# Recognition of a Lipo-like protein by an antibody Fv

A phenylalanine on one strand of the Lipo-like protein lay against three heavy-chain side chains of the starting antibody Fv, with an arginine and a leucine close by. Every structure and binding verdict here was computed, not measured.

Target sequence: MKTIGSVLAIALSTAALINSTTAIAQSPTTATQFSSVSGTVTYRQRIALPPNALVQVQLQDTSKQDTAAVVIGEQIIPTQGRQVPFPFEINYNSNTINPRNTYTVQARIFVDNKLSFINTNSYPVITNGNPNKVEIVVNQVGSSRQPR

Starting Fv: VH: DVQLQESGPSLVKPSQTLSLTCSVTGDSIEDYLWSWIRKFPGNRLEYMGYVFDETFNVYNPSLKSRISITRDTSKNQYYLDLNSVTTEDTATYYCANGSLDYWGQGTLVTVSA VL: DIVLTQSPATLSVTPGNSVSLSCRASQSIKTFLHWYQQKSHESPRLLIKYASTLMSGIPSRFSGSGSGTDFTLSINSVETEDFGMYFCQQSFDLPYTFGGGTKLEIK

Predicted structure:
């Protein structure tokens, strides 16, 4: 019973679509899968950043309590005279995500090469019902003590 | 009055690891970014990278997995390790602060058999 | 990577005359361009930051100008201590990059 092959035989030029059955690449291939975590970095203070300020955003595996976080992805944003909020997007290989692990986003702002802002709240992402988009608020380092 | 000074070997054999120390005086390294730069024969400068802590270090992609920049705040020092060196790594190596306005004196490292 | 092209490679000048050194970027870097002097056996010294801001302690005969892709370091009335290498450096994007340098030498 030879039904329709004629039409898809014309499409056989695209035999890769295959059909079914066949052409060339009969085996499935394992593809690297990329996903992203996105959002913004901001602070509440009315402080303008100098042009040399840098924003670091890291996607981390923070599952292990007794070791440094594992960096999965990172974006470094030279501010170049821009001010908060700073949009970010970090791509990561989704094949490396363990559903039982805890993944968080950390943000830091360096002013004149000095760490000046860091997030004090956790921003969990990806796993355990957490989103892939977060709005990160950072606070001045040492804000619990008055600077001189 | 921040001052930086490089120290380490002046001769390294190919395939070995080049290891340098930057000693910083006049301020704590703890809250700042710190850089390594090198100058090749022929006056070409290359920015190698910077360090803040074990989760924040940025490396020139040209150096990829060969480079490691680390620090020890208790000694007020930071370090350069460059693996698998070749003669093309012969250069004067400088430590500097993050904005490159304070530099060490530089140390010549020769890579030869 | 952002490429910085300096010209000329060598500039011979009689003391007392004025010179201009060029740095051209492969893409716009706004004003994130810095100038360094390096004399023999010394480390680089920052002269000008952000294209035109003269660093404290640098003689006023030095000045910088430009934005975007085209930058100039000017030295009015060159003095004998001015001879050496001059480098531009961009801090617009990572990795930071340097120009190939201009050698200023006595004519």
């Amino acid at each position: 019973m030879k039904t329709i092959g004629s039409v898809l035989a014309i499409a056989l030029s695209t035999a890769a679509l295959i059909n079914s059955t066949t052409a060339i690449a009969q085996s499935p291939t394992t593809a690297t899968q990329f996903s992203s975590v996105s959002g913004t970095v901001t602070y509440r203070q009315r402080i303008a950043l100098p042009p040399n300020a840098l924003v670091q955003v890291q996607l981390q595996d923070t599952s292990k309590q007794d070791t440094a976080a594992v960096v999965i992805g990172e974006q470094i944003i030279p501010t170049q005279g821009r001010q908060v909020p700073f949009p970010f997007e970090i791509n990561y290989n989704s094949n490396t995500i363990n559903p039982r692990n805890t993944y968080t986003v950390q943000a830091r702002i360096f002013v004149d090469n000095k760490l000046s802002f860091i997030n004090t709240n956790s921003y969990p992402v990806i796993t355990n019902g957490n989103p892939n988009k977060v709005e990160i608020v950072v606070n001045q380092v040492g804000s619990s003590r008055q600077p001189r | 009055d921040v001052q930086l000074q490089e120290s380490g070997p002046s001769l390294v054999k190919p395939s070995q690891t080049l290891s340098l120390t930057c000693s910083v005086t006049g301020d704590s390294i703890e809250d700042y970014l710190w850089s390594w730069i090198r100058k090749f024969p022929g006056n070409r400068l290359e920015y190698m990278g910077y360090v803040f802590d074990e989760t924040f270090n940025v490396y020139n992609p040209s150096l990829k997995s060969r480079i490691s920049i680390t620090r020890d705040t208790s000694k007020n020092q930071y370090y350069l390790d460059l693996n698998s060196v070749t003669t093309e790594d012969t250069a004067t190596y400088y430590c500097a602060n993050g904005s490159l306005d304070y530099w060490g004196q530089g140390t010549l490292v020769t890579v030869s058999a | 990577d952002i490429v910085l092209t300096q010209s000329p490679a060598t500039l011979s000048v009689t003391p007392g005359n004025s010179v201009s050194l060029s740095c051209r970027a492969s893409q716009s870097i706004k004003t994130f361009l810095h100038w360094y002097q390096q004399k023999s056996h010394e480390s680089p010294r920052l002269l000008i930051k952000y294209a035109s801001t003269l660093m404290s302690g640098i003689p006023s005969r030095f000045s910088g100008s430009g934005s975007g892709t085209d930058f100039t370091l000017s030295i009015n009335s060159v003095e004998t201590e001015d001879f050496g290498m001059y480098f531009c450096q961009q801090s617009f994007d990572l990795p930071y990059t340097f120009g190939g340098g201009t050698k200023l030498e006595i004519k």

Binder residues are marked HC (heavy chain) or LC (light chain), and numbering is sequential along each chain. Each trial changed the template, meaning the best design up to that point.

## Trial 1: LC M55E

LC Met55, in CDR-L2, had no lasting contact with the target. Carrying M55E, the binder was predicted to be about unchanged in binding, and the template stayed as it was. The glutamate found no partner either, which probably explains why its charge mattered little.

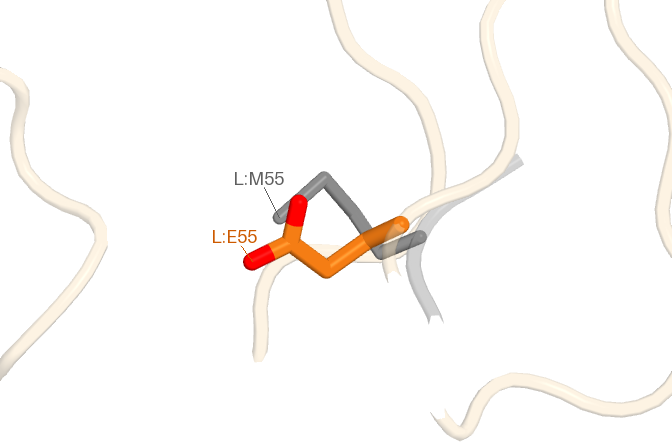
LC M55E, with the old side chain gray and the new one orange; target residues, blue in other close-ups, are too distant to appear. Here and below, any dashes link polar atoms that lie close in one sampled model; the text follows the consensus of the predictions, so the two can differ.

## Trial 2: HC D53Y + F56Y

In CDR-H2, HC Asp53 formed a salt bridge with target Arg108, while HC Phe56 rested on target Gln56, Ile76 and Phe110. What D53Y + F56Y produced was far weaker predicted binding. No reliable bound arrangement emerged. Losing the charge pair or crowding a hydroxyl into the interface could each have been responsible.

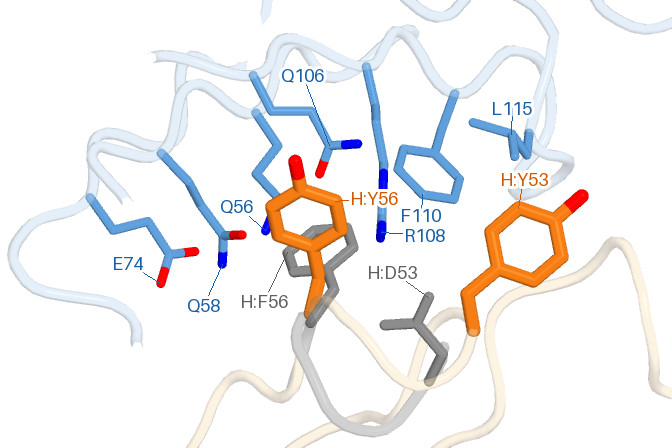
HC D53Y + F56Y laid onto the template's pose, with target residues including Gln56, Arg108 and Phe110.

## Trial 3: LC D93E

LC Asp93, in CDR-L3, only grazed target Pro78. Should the binder carry D93E, its affinity was expected to fall. The longer glutamate kept the charge and brushed target Gln80 instead. Such marginal contacts did not explain the loss.

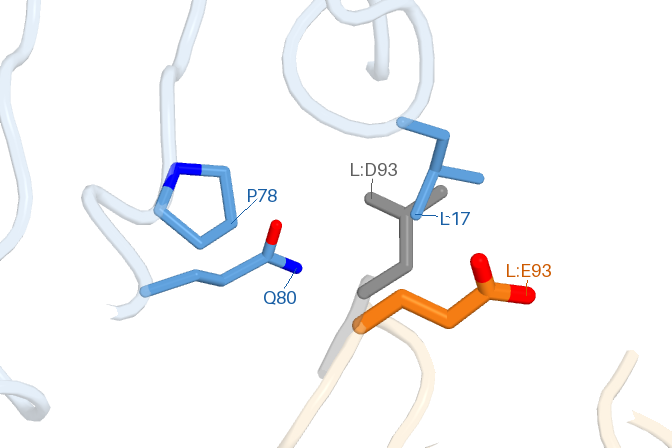
LC D93E with target Leu17, Pro78 and Gln80.

## Trial 4: HC L33I + T55A

HC Leu33, in CDR-H1, lay against target Phe110 and Asn113 and shared a backbone hydrogen bond with the latter. HC Thr55, in CDR-H2, touched target Val71 and hydrogen-bonded to target Arg108 and, through its backbone, Gln58. Carrying L33I + T55A, the binder was predicted to be greatly impaired relative to the template.

It could not be placed on the target with confidence. Isoleucine branches nearer the backbone than leucine, and alanine lacks threonine's hydroxyl, so either packing or hydrogen bonding may have suffered.

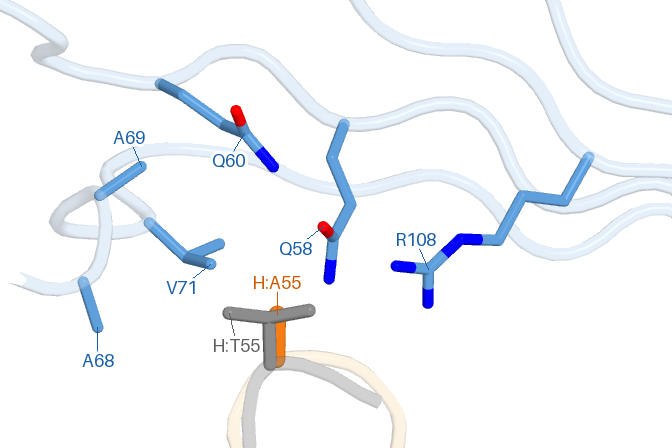
HC T55A with target residues including Gln58, Val71 and Arg108.

## Trial 5: HC S99N + LC F32M

HC Ser99, in CDR-H3, scarcely reached target Asn113, and LC Phe32, in CDR-L1, leaned on target Pro51 and Gln80. What S99N + F32M produced was tighter predicted binding, and this variant became the template.

HC Asn99 hydrogen-bonded to target Asn52 and Asn113, while LC Met32 kept the contact with Pro51 alone. An amide reaches farther than serine's hydroxyl and can both donate and accept hydrogen bonds, so bridging two target loops may have helped. Neither change was tested alone, however.

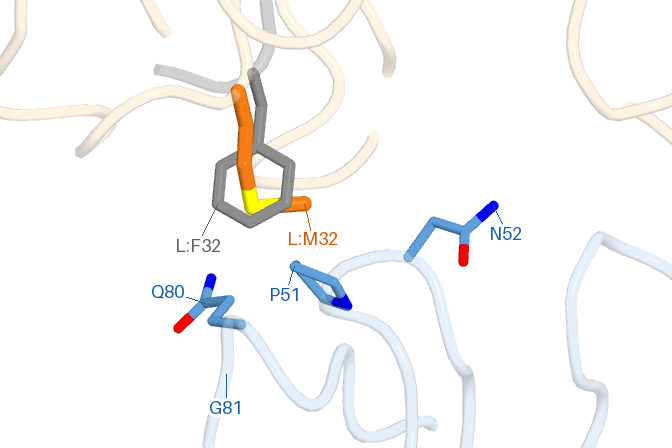
LC F32M with target Pro51, Asn52, Gln80 and Gly81.

## Trial 6: HC D101E + LC M32F

HC Asp101, in CDR-H3, had no persistent target partner, and LC Met32 sat against target Pro51. Should the binder carry D101E + M32F, its affinity was expected to drop.

HC Glu101 made no steady contact. The restored phenylalanine again reached target Gln80 as well as Pro51, but HC Asn99 lost its hydrogen bond to target Asn113. Methionine may have suited this template better, although the glutamate could equally have disturbed CDR-H3.

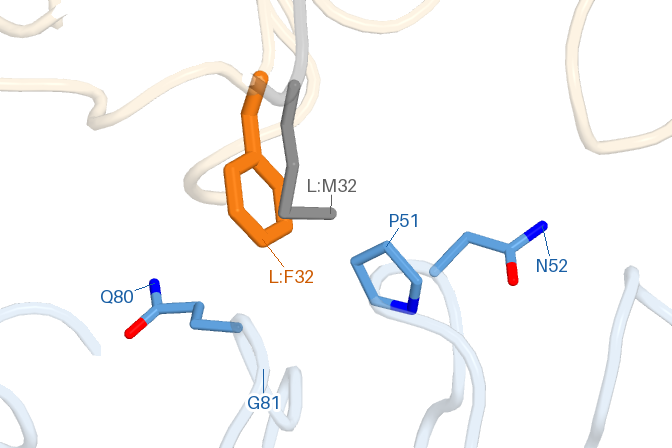
LC M32F with target Pro51, Asn52, Gln80 and Gly81.

## Trial 7: HC Y32E

HC Tyr32, in CDR-H1, lay against target Lys114. Carrying Y32E, the binder was impaired in predicted binding.

The glutamate still touched the lysine but formed no salt bridge, and a new hydrogen bond from LC Tyr50 to target Asn52 did not compensate. A broad ring may have served lysine's long hydrocarbon stem better than an opposite charge did.

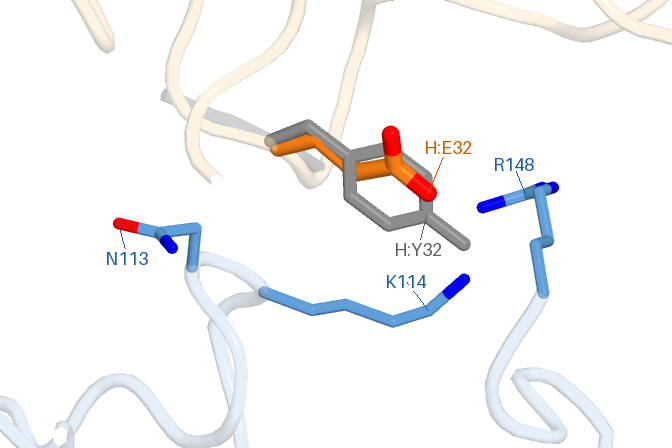
HC Y32E with target Asn113, Lys114 and Arg148.

## Trial 8: HC F52E + V58I

In CDR-H2, HC Phe52 nestled against target Arg108, Phe110 and Leu115, while HC Val58 just skimmed target Ile76. What F52E + V58I produced was much weaker computed binding, with no trustworthy model of the complex. A carboxylate probably suited this largely nonpolar patch poorly despite the arginine, though the isoleucine may also have contributed.

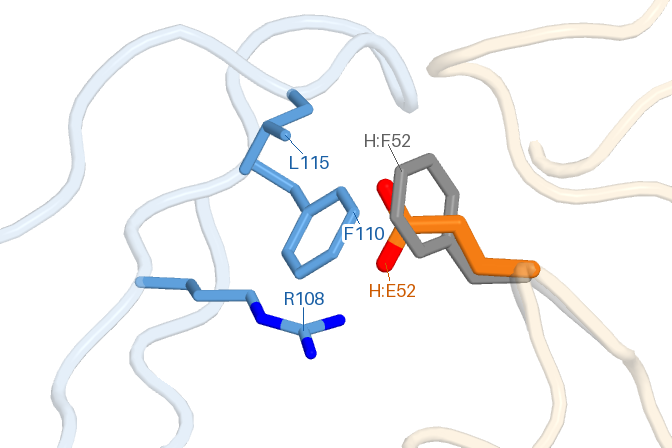
HC F52E laid onto the template's pose, with target Arg108, Phe110 and Leu115.

## Trial 9: LC D93G

LC Asp93 made only glancing contact with target Pro78 and Gln80. Should the binder carry D93G, its affinity was expected to fall steeply.

Glycine still grazed Gln80, so the contacts offered little explanation. Since glutamate had also fared worse, aspartate's particular geometry may have helped shape CDR-L3.

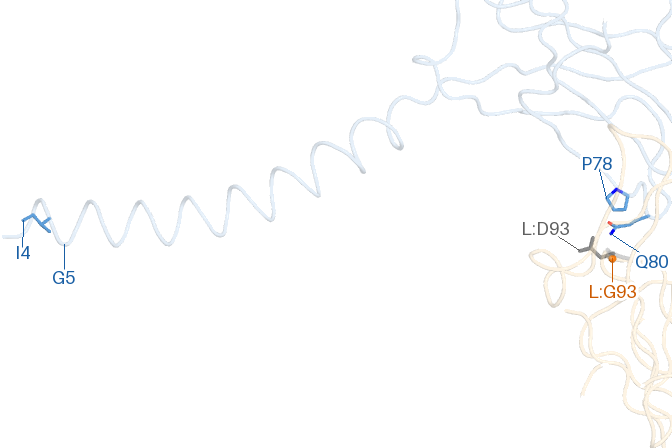
LC D93G with target Ile4, Gly5, Pro78 and Gln80.

## Trial 10: HC F52I

HC Phe52, which covered target Arg108, Phe110 and Leu115, was now changed alone. Carrying F52I, the binder was predicted to be severely impaired in binding. Its position on the target became uncertain. Hydrophobicity alone was apparently insufficient, and the patch seemed to need the ring's size and flat face.

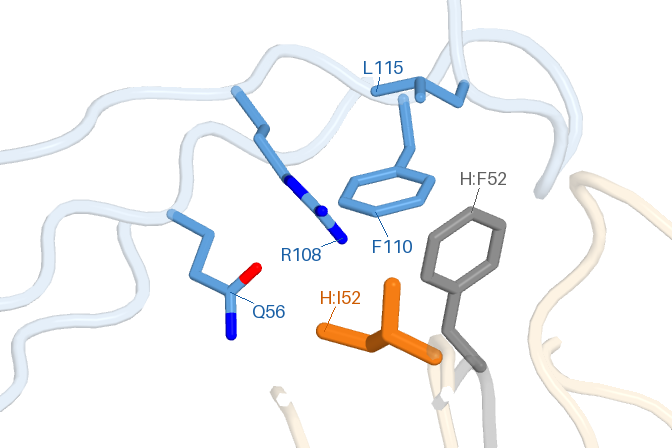
HC F52I with target Gln56, Arg108, Phe110 and Leu115.

## Trial 11: HC L33E + Y59F

HC Leu33 touched target Phe110 and Asn113, whereas HC Tyr59, in CDR-H2, had no regular partner. What L33E + Y59F produced was far weaker modelled binding.

HC Glu33 kept both contacts and the backbone hydrogen bond, and HC Phe59 stayed disengaged. HC Asn99 gained contact with target Asp112, as did LC Met32 with target Asn52. The cost of stripping water from a charge beside Phe110 plausibly outweighed these gains, although the two changes were not separated.

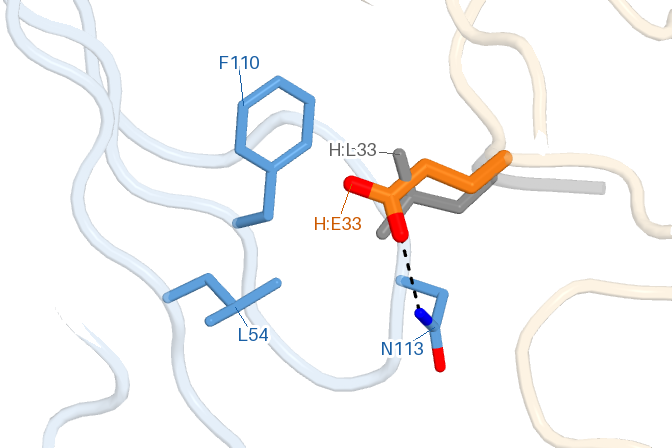
HC L33E with target Leu54, Phe110 and Asn113.

## Trial 12: HC Y32R + Y59N

HC Tyr32 rested on target Lys114, and HC Tyr59 lacked a steady contact. Should the binder carry Y32R + Y59N, its affinity was expected to decline.

HC Arg32 still touched the lysine, bringing like charges together, while HC Asn59 found no partner. Repulsion may have contributed, but glutamate had also lost ground at HC position 32, so the missing ring fitted both results better. An effect of Y59N remained possible.

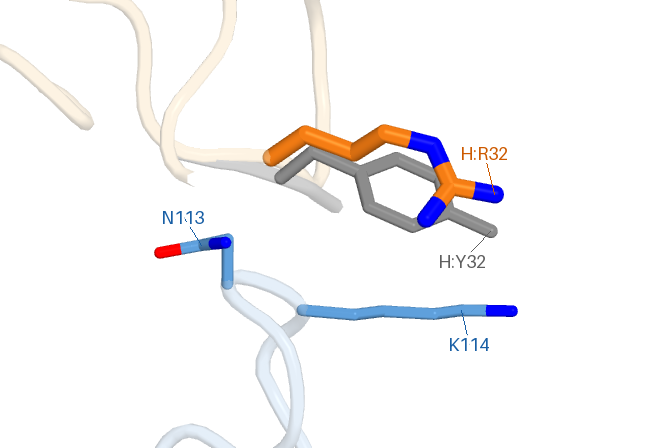
HC Y32R with target Asn113 and Lys114.

## Trial 13: LC Y96P

LC Tyr96, in CDR-L3, made no sustained contact with the target. Carrying Y96P, the binder was improved in predicted binding and became the template.

Proline made no steady contact either, but nearby LC Leu94 now settled against target Pro78. Proline restricts the backbone and takes less room than tyrosine, so it probably acted by reshaping the loop.

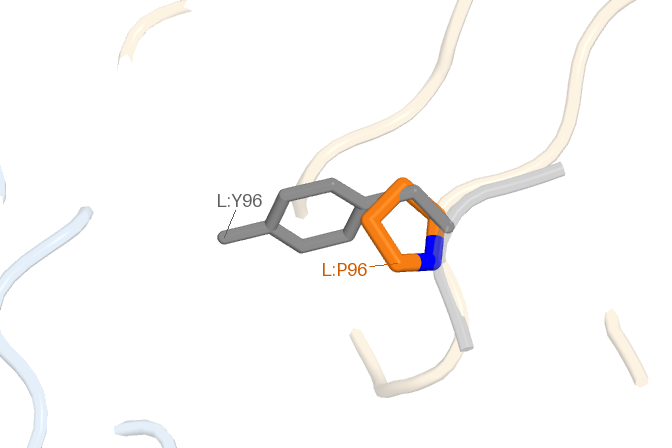
LC Y96P, with no target residue near enough to be drawn.

## Trial 14: HC F52H + F56I

HC Phe52 and Phe56 both met target Phe110. The first also touched target Arg108 and Leu115, and the second Gln56 and Ile76. What F52H + F56I produced was far weaker predicted binding.

HC His52 lost contact with Arg108, and HC Ile56 traded Ile76 for Arg108. The bonds from HC Asp53 and Thr55 to that arginine disappeared, as did the one from HC Asn99 to target Asn113. New packing by HC Tyr32, Tyr50 and Val58 did not compensate. The two phenyl rings may together have kept the polar partners aligned.

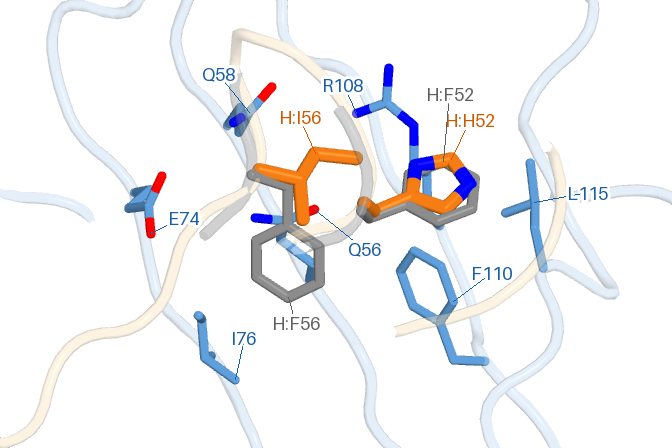
HC F52H + F56I with target residues including Gln56, Ile76, Arg108, Phe110 and Leu115.

## The resulting design

The best design came from trial 13 and carried HC S99N + LC F32M + LC Y96P. It was predicted to bind far better than the starting Fv, with moderate confidence in its modelled interface.

Final Fv: VH: DVQLQESGPSLVKPSQTLSLTCSVTGDSIEDYLWSWIRKFPGNRLEYMGYVFDETFNVYNPSLKSRISITRDTSKNQYYLDLNSVTTEDTATYYCANGNLDYWGQGTLVTVSA VL: DIVLTQSPATLSVTPGNSVSLSCRASQSIKTMLHWYQQKSHESPRLLIKYASTLMSGIPSRFSGSGSGTDFTLSINSVETEDFGMYFCQQSFDLPPTFGGGTKLEIK

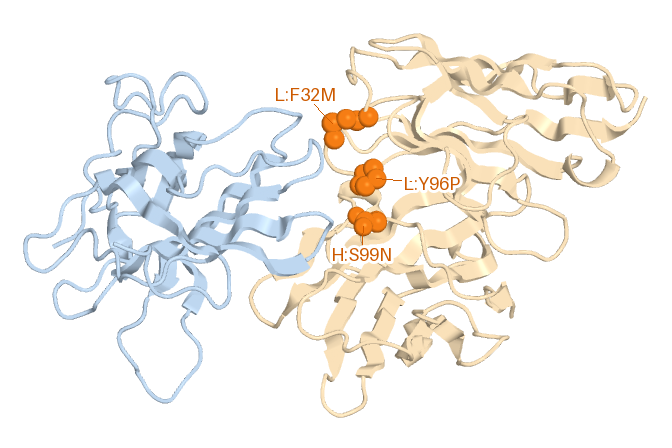
The final complex, with the target pale blue, the binder pale orange and the side chains of HC S99N + LC F32M + LC Y96P as orange spheres.

## What the target asked of a binder

The predictions favored nonpolar packing around target Phe110 from HC Leu33, Phe52 and Phe56, with the clearest evidence for a phenyl ring at position 52. Beside this core, the carboxylate of HC Asp53 and the small, polar HC Thr55 held target Arg108, and the aromatic HC Tyr32 lay on target Lys114. The backbones of HC Asp31 and Leu33 paired with those of target Leu115 and Asn113.

They also favored an amide at HC 99, bridging target Asn52 and Asn113, in combination with methionine at LC 32 against target Pro51. In CDR-L3, aspartate at 93 and proline at 96 were preferred despite little direct contact, while LC Phe92 met target Gln80 and LC Leu94 met target Ile76 and Pro78.

The changes to avoid, by these predictions, were those that put charge or smaller side chains against Phe110, removed the partners of Arg108, swapped HC Tyr32 for a charged residue, or lengthened or removed the side chain of LC Asp93. Several of these warnings rested on paired changes.